# Fitting a nanobody to a Dit-like phage tail protein

Let's begin with the surface our nanobody covers. The target is a Dit-like phage tail protein N-terminal domain-containing protein from Eubacteriales. Its strands offer a hydrophobic patch bordered by loops, a second stretch of greasy side chains, and positive charge from an arginine and a nearby loop lysine.

Here is the target: MEFWLMQDKETLQLPVPPPSYTVKKTLNNTSVIVESIGEISFIGKPKLAEIPPISSFFPKKDYSFCQYHTFPTPKECTDLIEKWMASGKPIRYLVTGTSINTLCSIESFEYGEQDGTGDVYFTLTLKEYKVIPS

And here is the starting nanobody: EVQLVESGGGVVQPGGSLRLSCAASGFTFSDDNMSWVRQAPGKGPEWVSWIYYYDGLTFYADSVKGRFTISRDNSKNTLYLQMNSLRPEDTALYYCARDREEEYGDYYEYSSQGTLVTVSS

Numbering runs sequentially along each chain and follows no antibody scheme. Every structure and outcome here is computed, with nothing measured at the bench. Each trial alters the best design so far, which we call the parent.

## Trial 1: Y54→E/L57→E

We first put glutamates in place of binder Y54, which rests against target K9, and L57, which touches target W4. Predicted binding is essentially unchanged, so we keep the parent.

The binder shifts. Its E54 has no lasting partner, while E57 lies against target W4 and T11. Binder Y52 and Y53 pick up target K9, which may offset the loss.

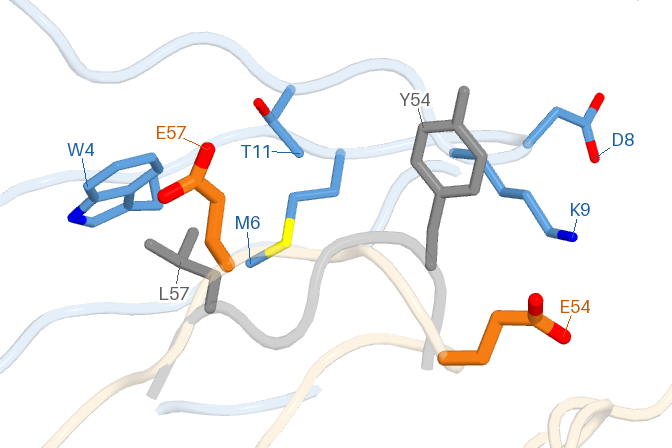
Y54→E/L57→E near target W4, K9 and T11, with old side chains gray, new ones orange and target residues blue. Each close-up shows one of several predicted models, with close polar atoms joined by dashes; some don't hold up in repeat predictions, and the text doesn't count them.

## Trial 2: Y54→S/F59→W

Binder Y54, beside target K9, now becomes serine. F59, which covers target W4, M6, L94 and T96, becomes tryptophan. The pair is predicted to boost binding greatly, and this becomes the parent.

In the shifted pose, S54 holds no regular contact. W59 meets target L94, S99 and N101 and hydrogen-bonds to the T98 backbone, while binder W47 gains target K45 and N101. Tryptophan has a ring NH that phenylalanine lacks, a plausible source of the gain, though we cannot separate the two changes.

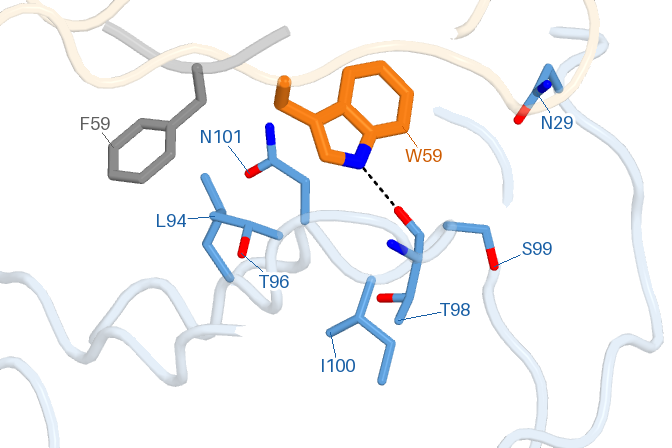
F59→W among target L94, T98, S99 and N101.

## Trial 3: W50→Q/L57→V

Binder W50 lies across target M6, R92 and L94, and L57 now touches target W4, M6 and L94. With glutamine and valine there, the design is far less likely to bind, by the model.

No reliable pose emerges. Both side chains shrink, so they probably leave the hydrophobic patch poorly covered.

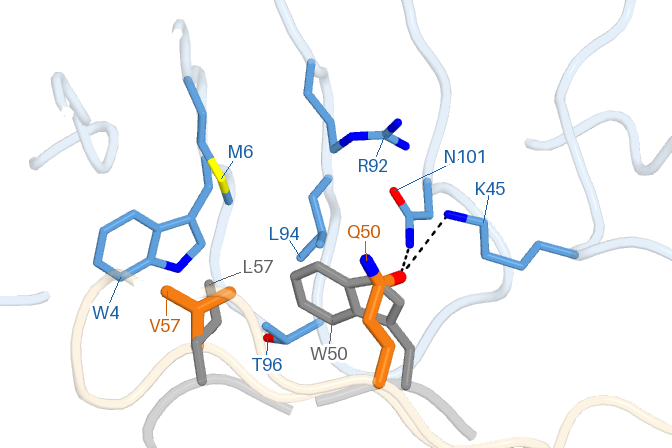
W50→Q/L57→V beside target W4, M6, R92 and L94.

## Trial 4: Y52→R/W59→F

Arginine replaces binder Y52, which touches target M6 and T11 and hydrogen-bonds to the D8 backbone. Binder W59, on target L94 and the T98 loop, returns to phenylalanine. Together they are predicted to impair binding severely.

The binder's placement is uncertain. Both original hydrogen bonds are at risk, and either loss could contribute.

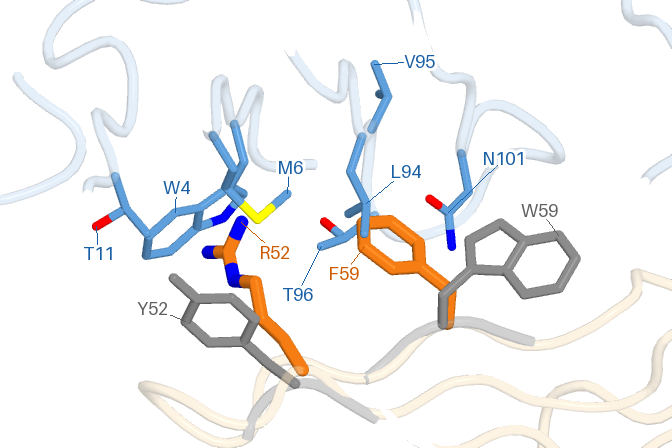
Y52→R/W59→F laid onto the parent's pose, near target M6, T11, L94 and N101.

## Trial 5: Y52→R/L57→F

Again arginine replaces binder Y52 beside target M6, T11 and D8, while L57, on target W4, M6 and L94, grows to phenylalanine. This is predicted to diminish binding sharply.

We get no trustworthy pose, even with W59 intact. Suspicion falls on the shared arginine, a flexible, charged substitute for a flat ring, although it is never tested alone.

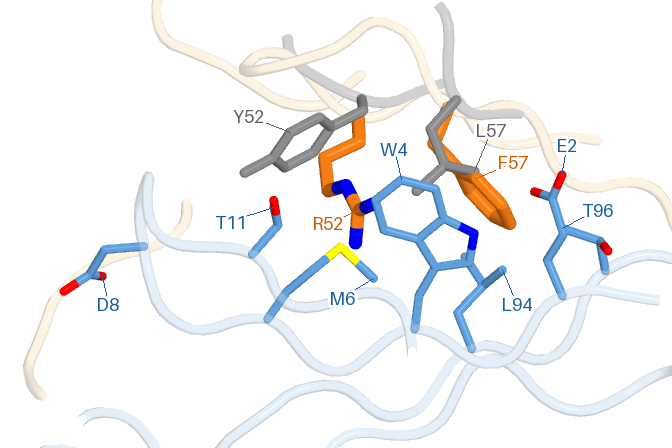
Y52→R/L57→F laid onto the parent's pose, near target W4, M6, D8 and T11.

## Trial 6: Y52→H/Y107→N

Now we replace two binder tyrosines: Y52, at target M6, T11 and D8, and Y107, against target I43 and G44. By the model, the variant is much less likely to bind.

H52 only grazes target M6 and T11, and N107 finds no stable partner. The binder moves, and its Y108 loses a backbone hydrogen bond to target I43. The shorter side chains seem unable to span the same gaps.

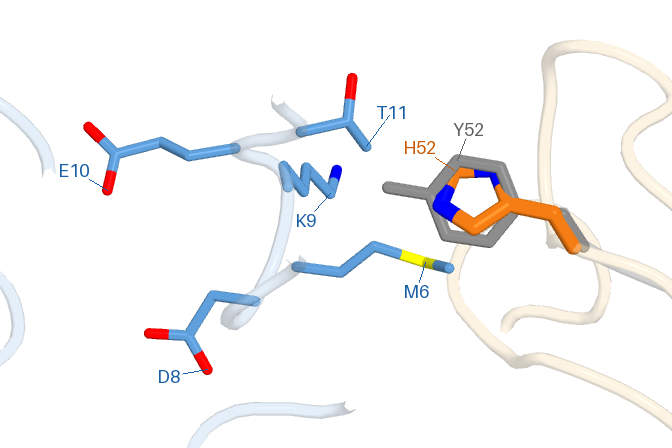
Y52→H beside target M6, D8 and T11.

## Trial 7: D31→P/R100→Q

Binder D31 just brushes target K9, and R100 has no consistent contact. Changing them to proline and glutamine is predicted to impair binding.

P31 still brushes that lysine and Q100 remains free, so the contacts don't explain the result.

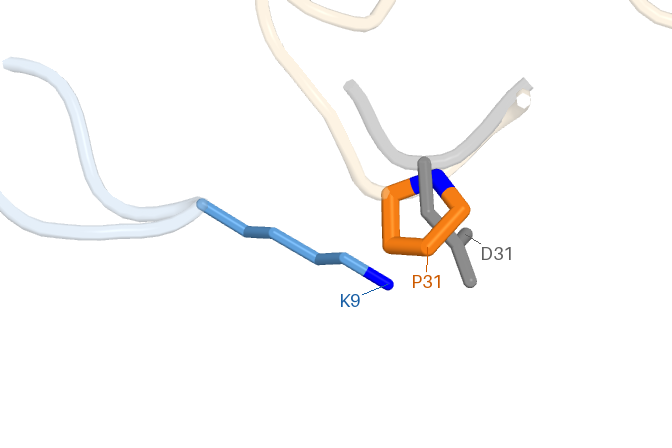
D31→P next to target K9.

## Trial 8: W59→I/D106→T

Isoleucine replaces binder W59 at target L94 and the T98 loop, and threonine replaces D106. That aspartate forms salt bridges with target K45 and R92, touches L103, and pairs backbone to backbone with K45. The changes are predicted to diminish binding greatly.

There is no dependable pose to inspect. Isoleucine lacks the ring NH and threonine lacks the charge, so two anchors may go at once.

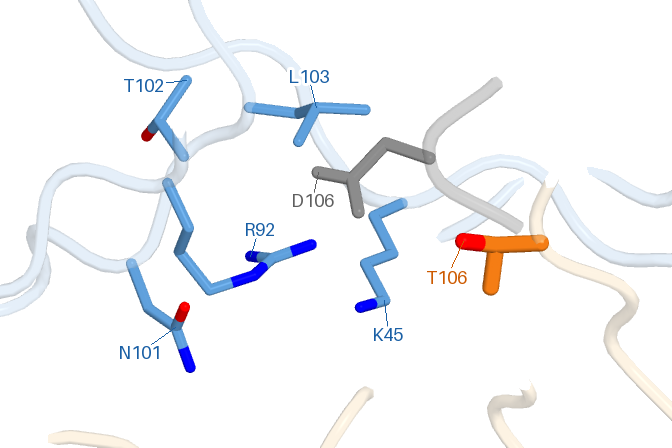
D106→T laid onto the parent's pose, near target K45, R92 and L103.

## Trial 9: Y53→W/D106→N

Binder Y53, against target K9, becomes tryptophan. D106, bridging target K45 and R92, becomes asparagine, similar in shape but neutral. The model rates this design far less likely to bind.

W53 keeps the lysine contact, but N106 retains only target L103. The pose shifts, and binder Y108 loses its backbone bond to target I43. The missing charge looks the likelier cause, though the bulkier W53 may contribute.

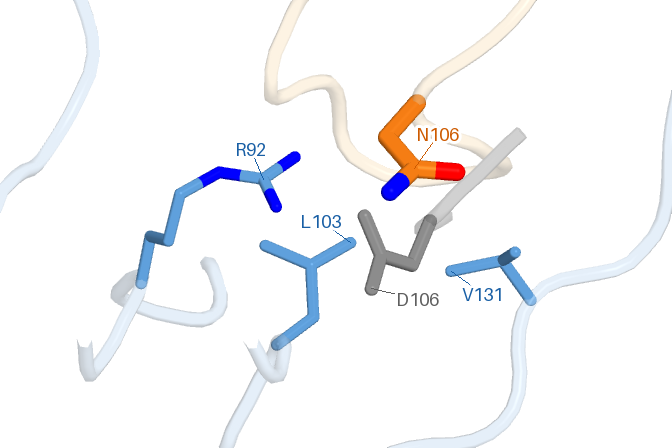
D106→N near target R92, L103 and V131, with the parent laid onto the new pose.

## Trial 10: L57→S/E101→Y

Binder L57 sits on target W4, M6 and L94. Binder E101 forms a salt bridge with target R92 and touches L103. Serine and tyrosine in their places are predicted to impair binding heavily.

The complex cannot be modelled with confidence. Giving up hydrophobic cover and a charge pair together is a reasonable explanation.

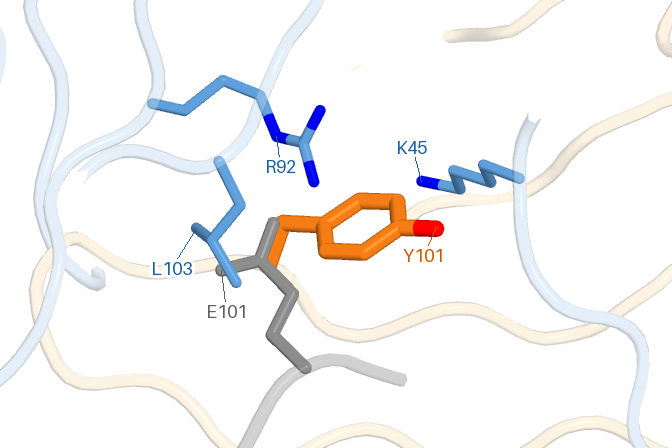
E101→Y laid onto the parent's pose, near target K45, R92 and L103.

## Trial 11: W59→F/D106→N

We combine two familiar changes, at binder W59 on the target's T98 loop and at binder D106 between target K45 and R92. The result is less likely to bind, by the model.

The binder shifts, F59 returns to target W4, M6, L94 and T96, and N106 makes no lasting contact. The lost hydrogen bonds and salt bridges probably matter. Notice, though, that the drop is smaller than in trial 9, so the cost of asparagine may depend on its company.

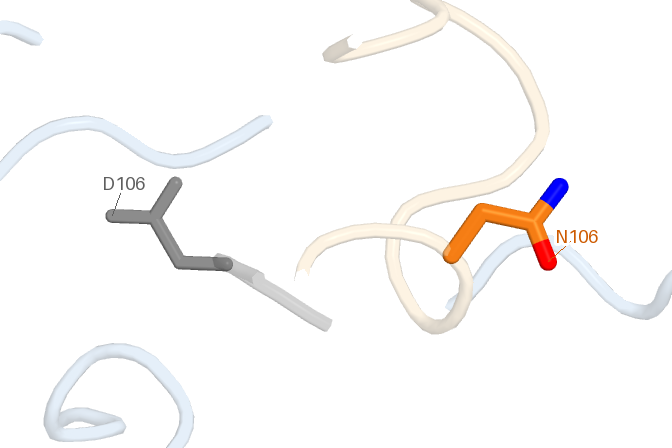
D106→N with the parent laid onto the new pose, and no target residue near enough to draw.

## Trial 12: Y53→M/E102→D

Methionine replaces binder Y53 against target K9. Aspartate replaces E102, which sits near the like charge of target D8. The pair is predicted to improve binding, and we carry it forward as the parent.

M53 still lies against target K9, while D102 lightly touches target Y129. Elsewhere, binder W59 gains target L48, and binder D62 hydrogen-bonds to target S99. The shorter acid may ease repulsion, and flexible methionine may suit the lysine's hydrocarbon stem, but neither change is isolated.

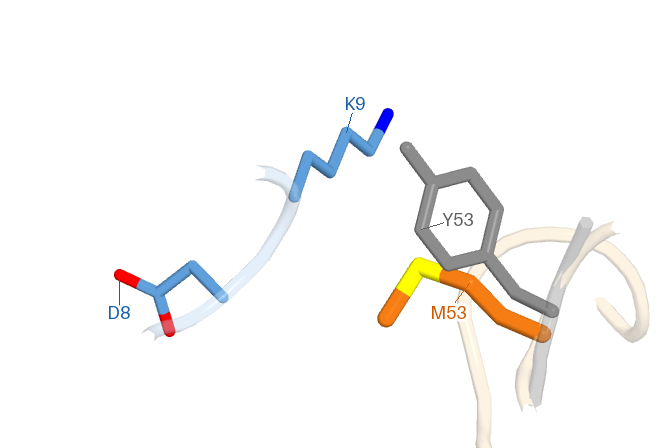
Y53→M beside target D8 and K9.

## Trial 13: W50→S/Y108→W

Binder W50, over target M6, R92 and L94, becomes serine. Y108, which touches target I43 and K45 and bonds to the I43 backbone, becomes tryptophan. This is predicted to diminish binding steeply.

W108 keeps those contacts and adds target P46. But S50 merely skims target N101, and binder Y52 loses its bond to target D8. The extra contact apparently cannot repay the gap left at position 50.

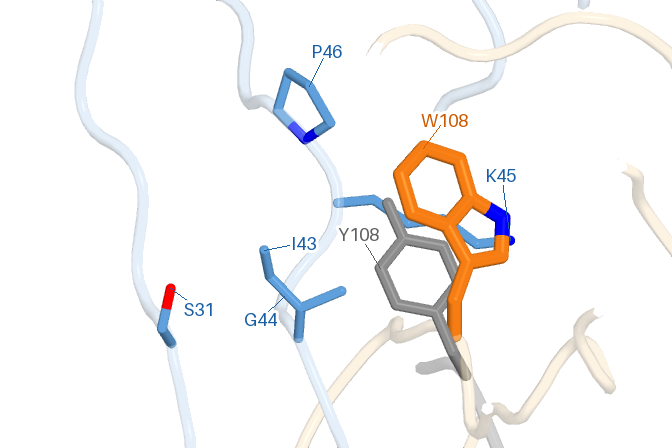
Y108→W alongside target I43, K45 and P46.

## Trial 14: W50→I/E103→W

Next, isoleucine replaces binder W50 on target M6, R92 and L94, and tryptophan replaces E103, which scarcely reaches target V131. By the model, binding becomes far less likely.

No convincing pose appears. Alongside the glutamine and serine variants, this suggests that position 50 needs a broad ring, although the added bulk at 103 could also hurt.

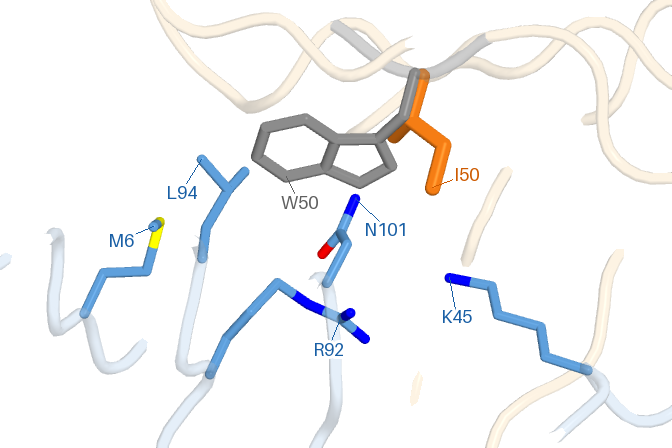
W50→I laid onto the parent's pose, near target M6, R92 and L94.

## Trial 15: Y104→M/D106→Y

Binder Y104, with no regular partner, becomes methionine, while D106, paired with target K45 and R92, becomes tyrosine. These changes are predicted to impair binding greatly.

The pose moves, M104 stays unengaged, and Y106 touches only target L103. Binder D99 picks up a salt bridge to target R92, but that seems too little to replace the aspartate at 106.

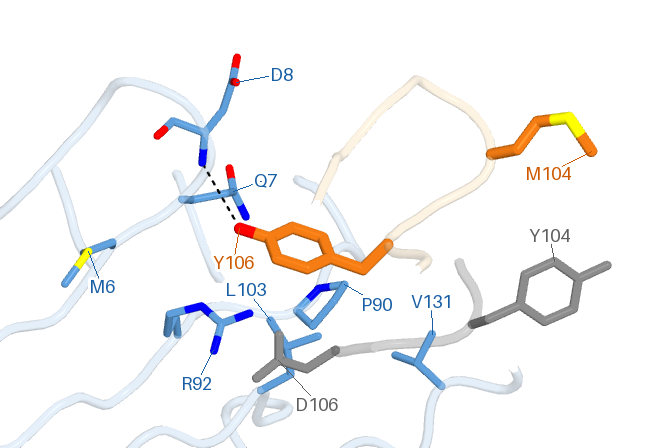
Y104→M/D106→Y near target R92, L103 and V131, with the parent laid onto the new pose.

## Trial 16: Y107→F/Y108→G

Binder Y107, now against target F42, loses its hydroxyl. Y108, along target I43 and K45, loses its whole side chain. The variant is much less likely to bind, by the model.

The binder shifts, and neither new residue holds a contact. Even the backbone bond to target I43 goes. Glycine could make that bond in principle, so the ring probably helps hold the backbone in position.

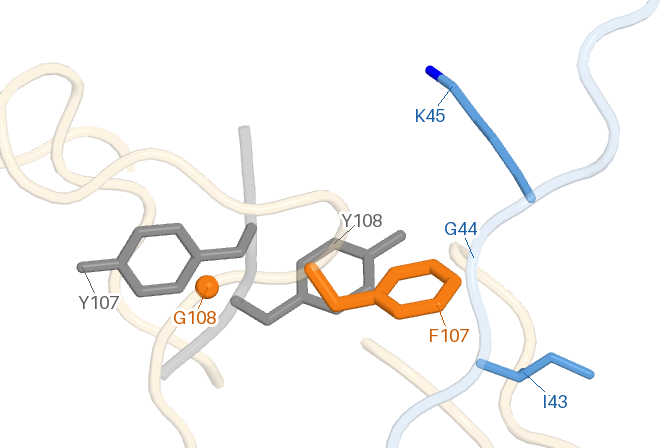
Y107→F/Y108→G near target I43, G44 and K45, with the parent laid onto the new pose.

## Trial 17: Y52→G/L57→D

Glycine replaces binder Y52 at target M6, T11 and D8, and aspartate replaces L57 on target W4, M6 and L94. The pair is predicted to diminish binding severely.

The pose is too uncertain to read. A charge on the hydrophobic patch may hurt, but glutamate at 57 is tolerated in trial 1, on a different parent. That makes the missing tyrosine the stronger suspect.

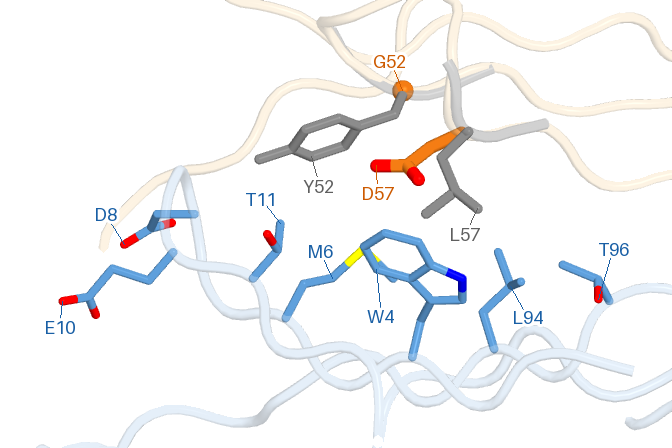
Y52→G/L57→D laid onto the parent's pose, near target W4, M6, T11 and L94.

## Y53→M/Y54→S/F59→W/E102→D together

Our best design comes from trial 12 and includes the changes from trial 2. By the model, it is far more likely to bind than the starting nanobody, with moderate confidence in the predicted interface.

Here is its sequence: EVQLVESGGGVVQPGGSLRLSCAASGFTFSDDNMSWVRQAPGKGPEWVSWIYMSDGLTWYADSVKGRFTISRDNSKNTLYLQMNSLRPEDTALYYCARDREDEYGDYYEYSSQGTLVTVSS

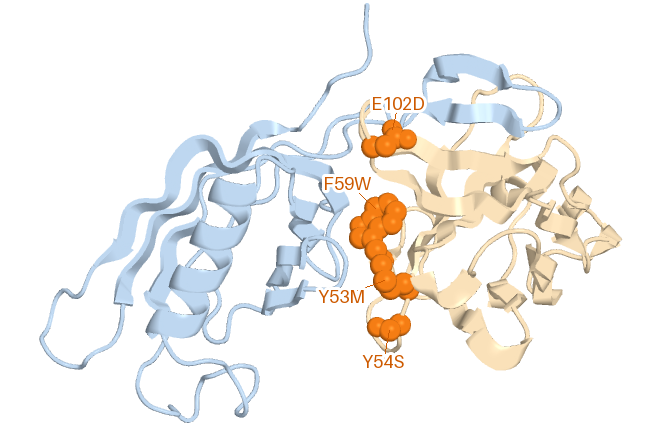
The whole final complex, with the target pale blue, the binder pale orange and Y53→M/Y54→S/F59→W/E102→D as orange spheres.

So what does this target want? Our changes come in pairs, so each preference is an inference. Around target M6 and L94, the predictions favor broad aromatics: binder W50 for coverage, and Y52 and W59 for both packing and hydrogen bonds to the target's backbone. Leucine fits at binder position 57, though the need for it is less clear, and the edge near target K9 accepts binder M53 and S54.

Opposite target K45 and R92, the predictions favor acids, most clearly binder D106, supported by D99 and E101. Along the target stretch from E39 to K45, they favor backbone pairing through binder D106, Y108, Y110 and S112, with aromatic side chains at 107 and 108.

To preserve predicted binding, avoid shrinking the central aromatics, putting arginine at 52 or glycine at 108, or removing the negative charge at 106.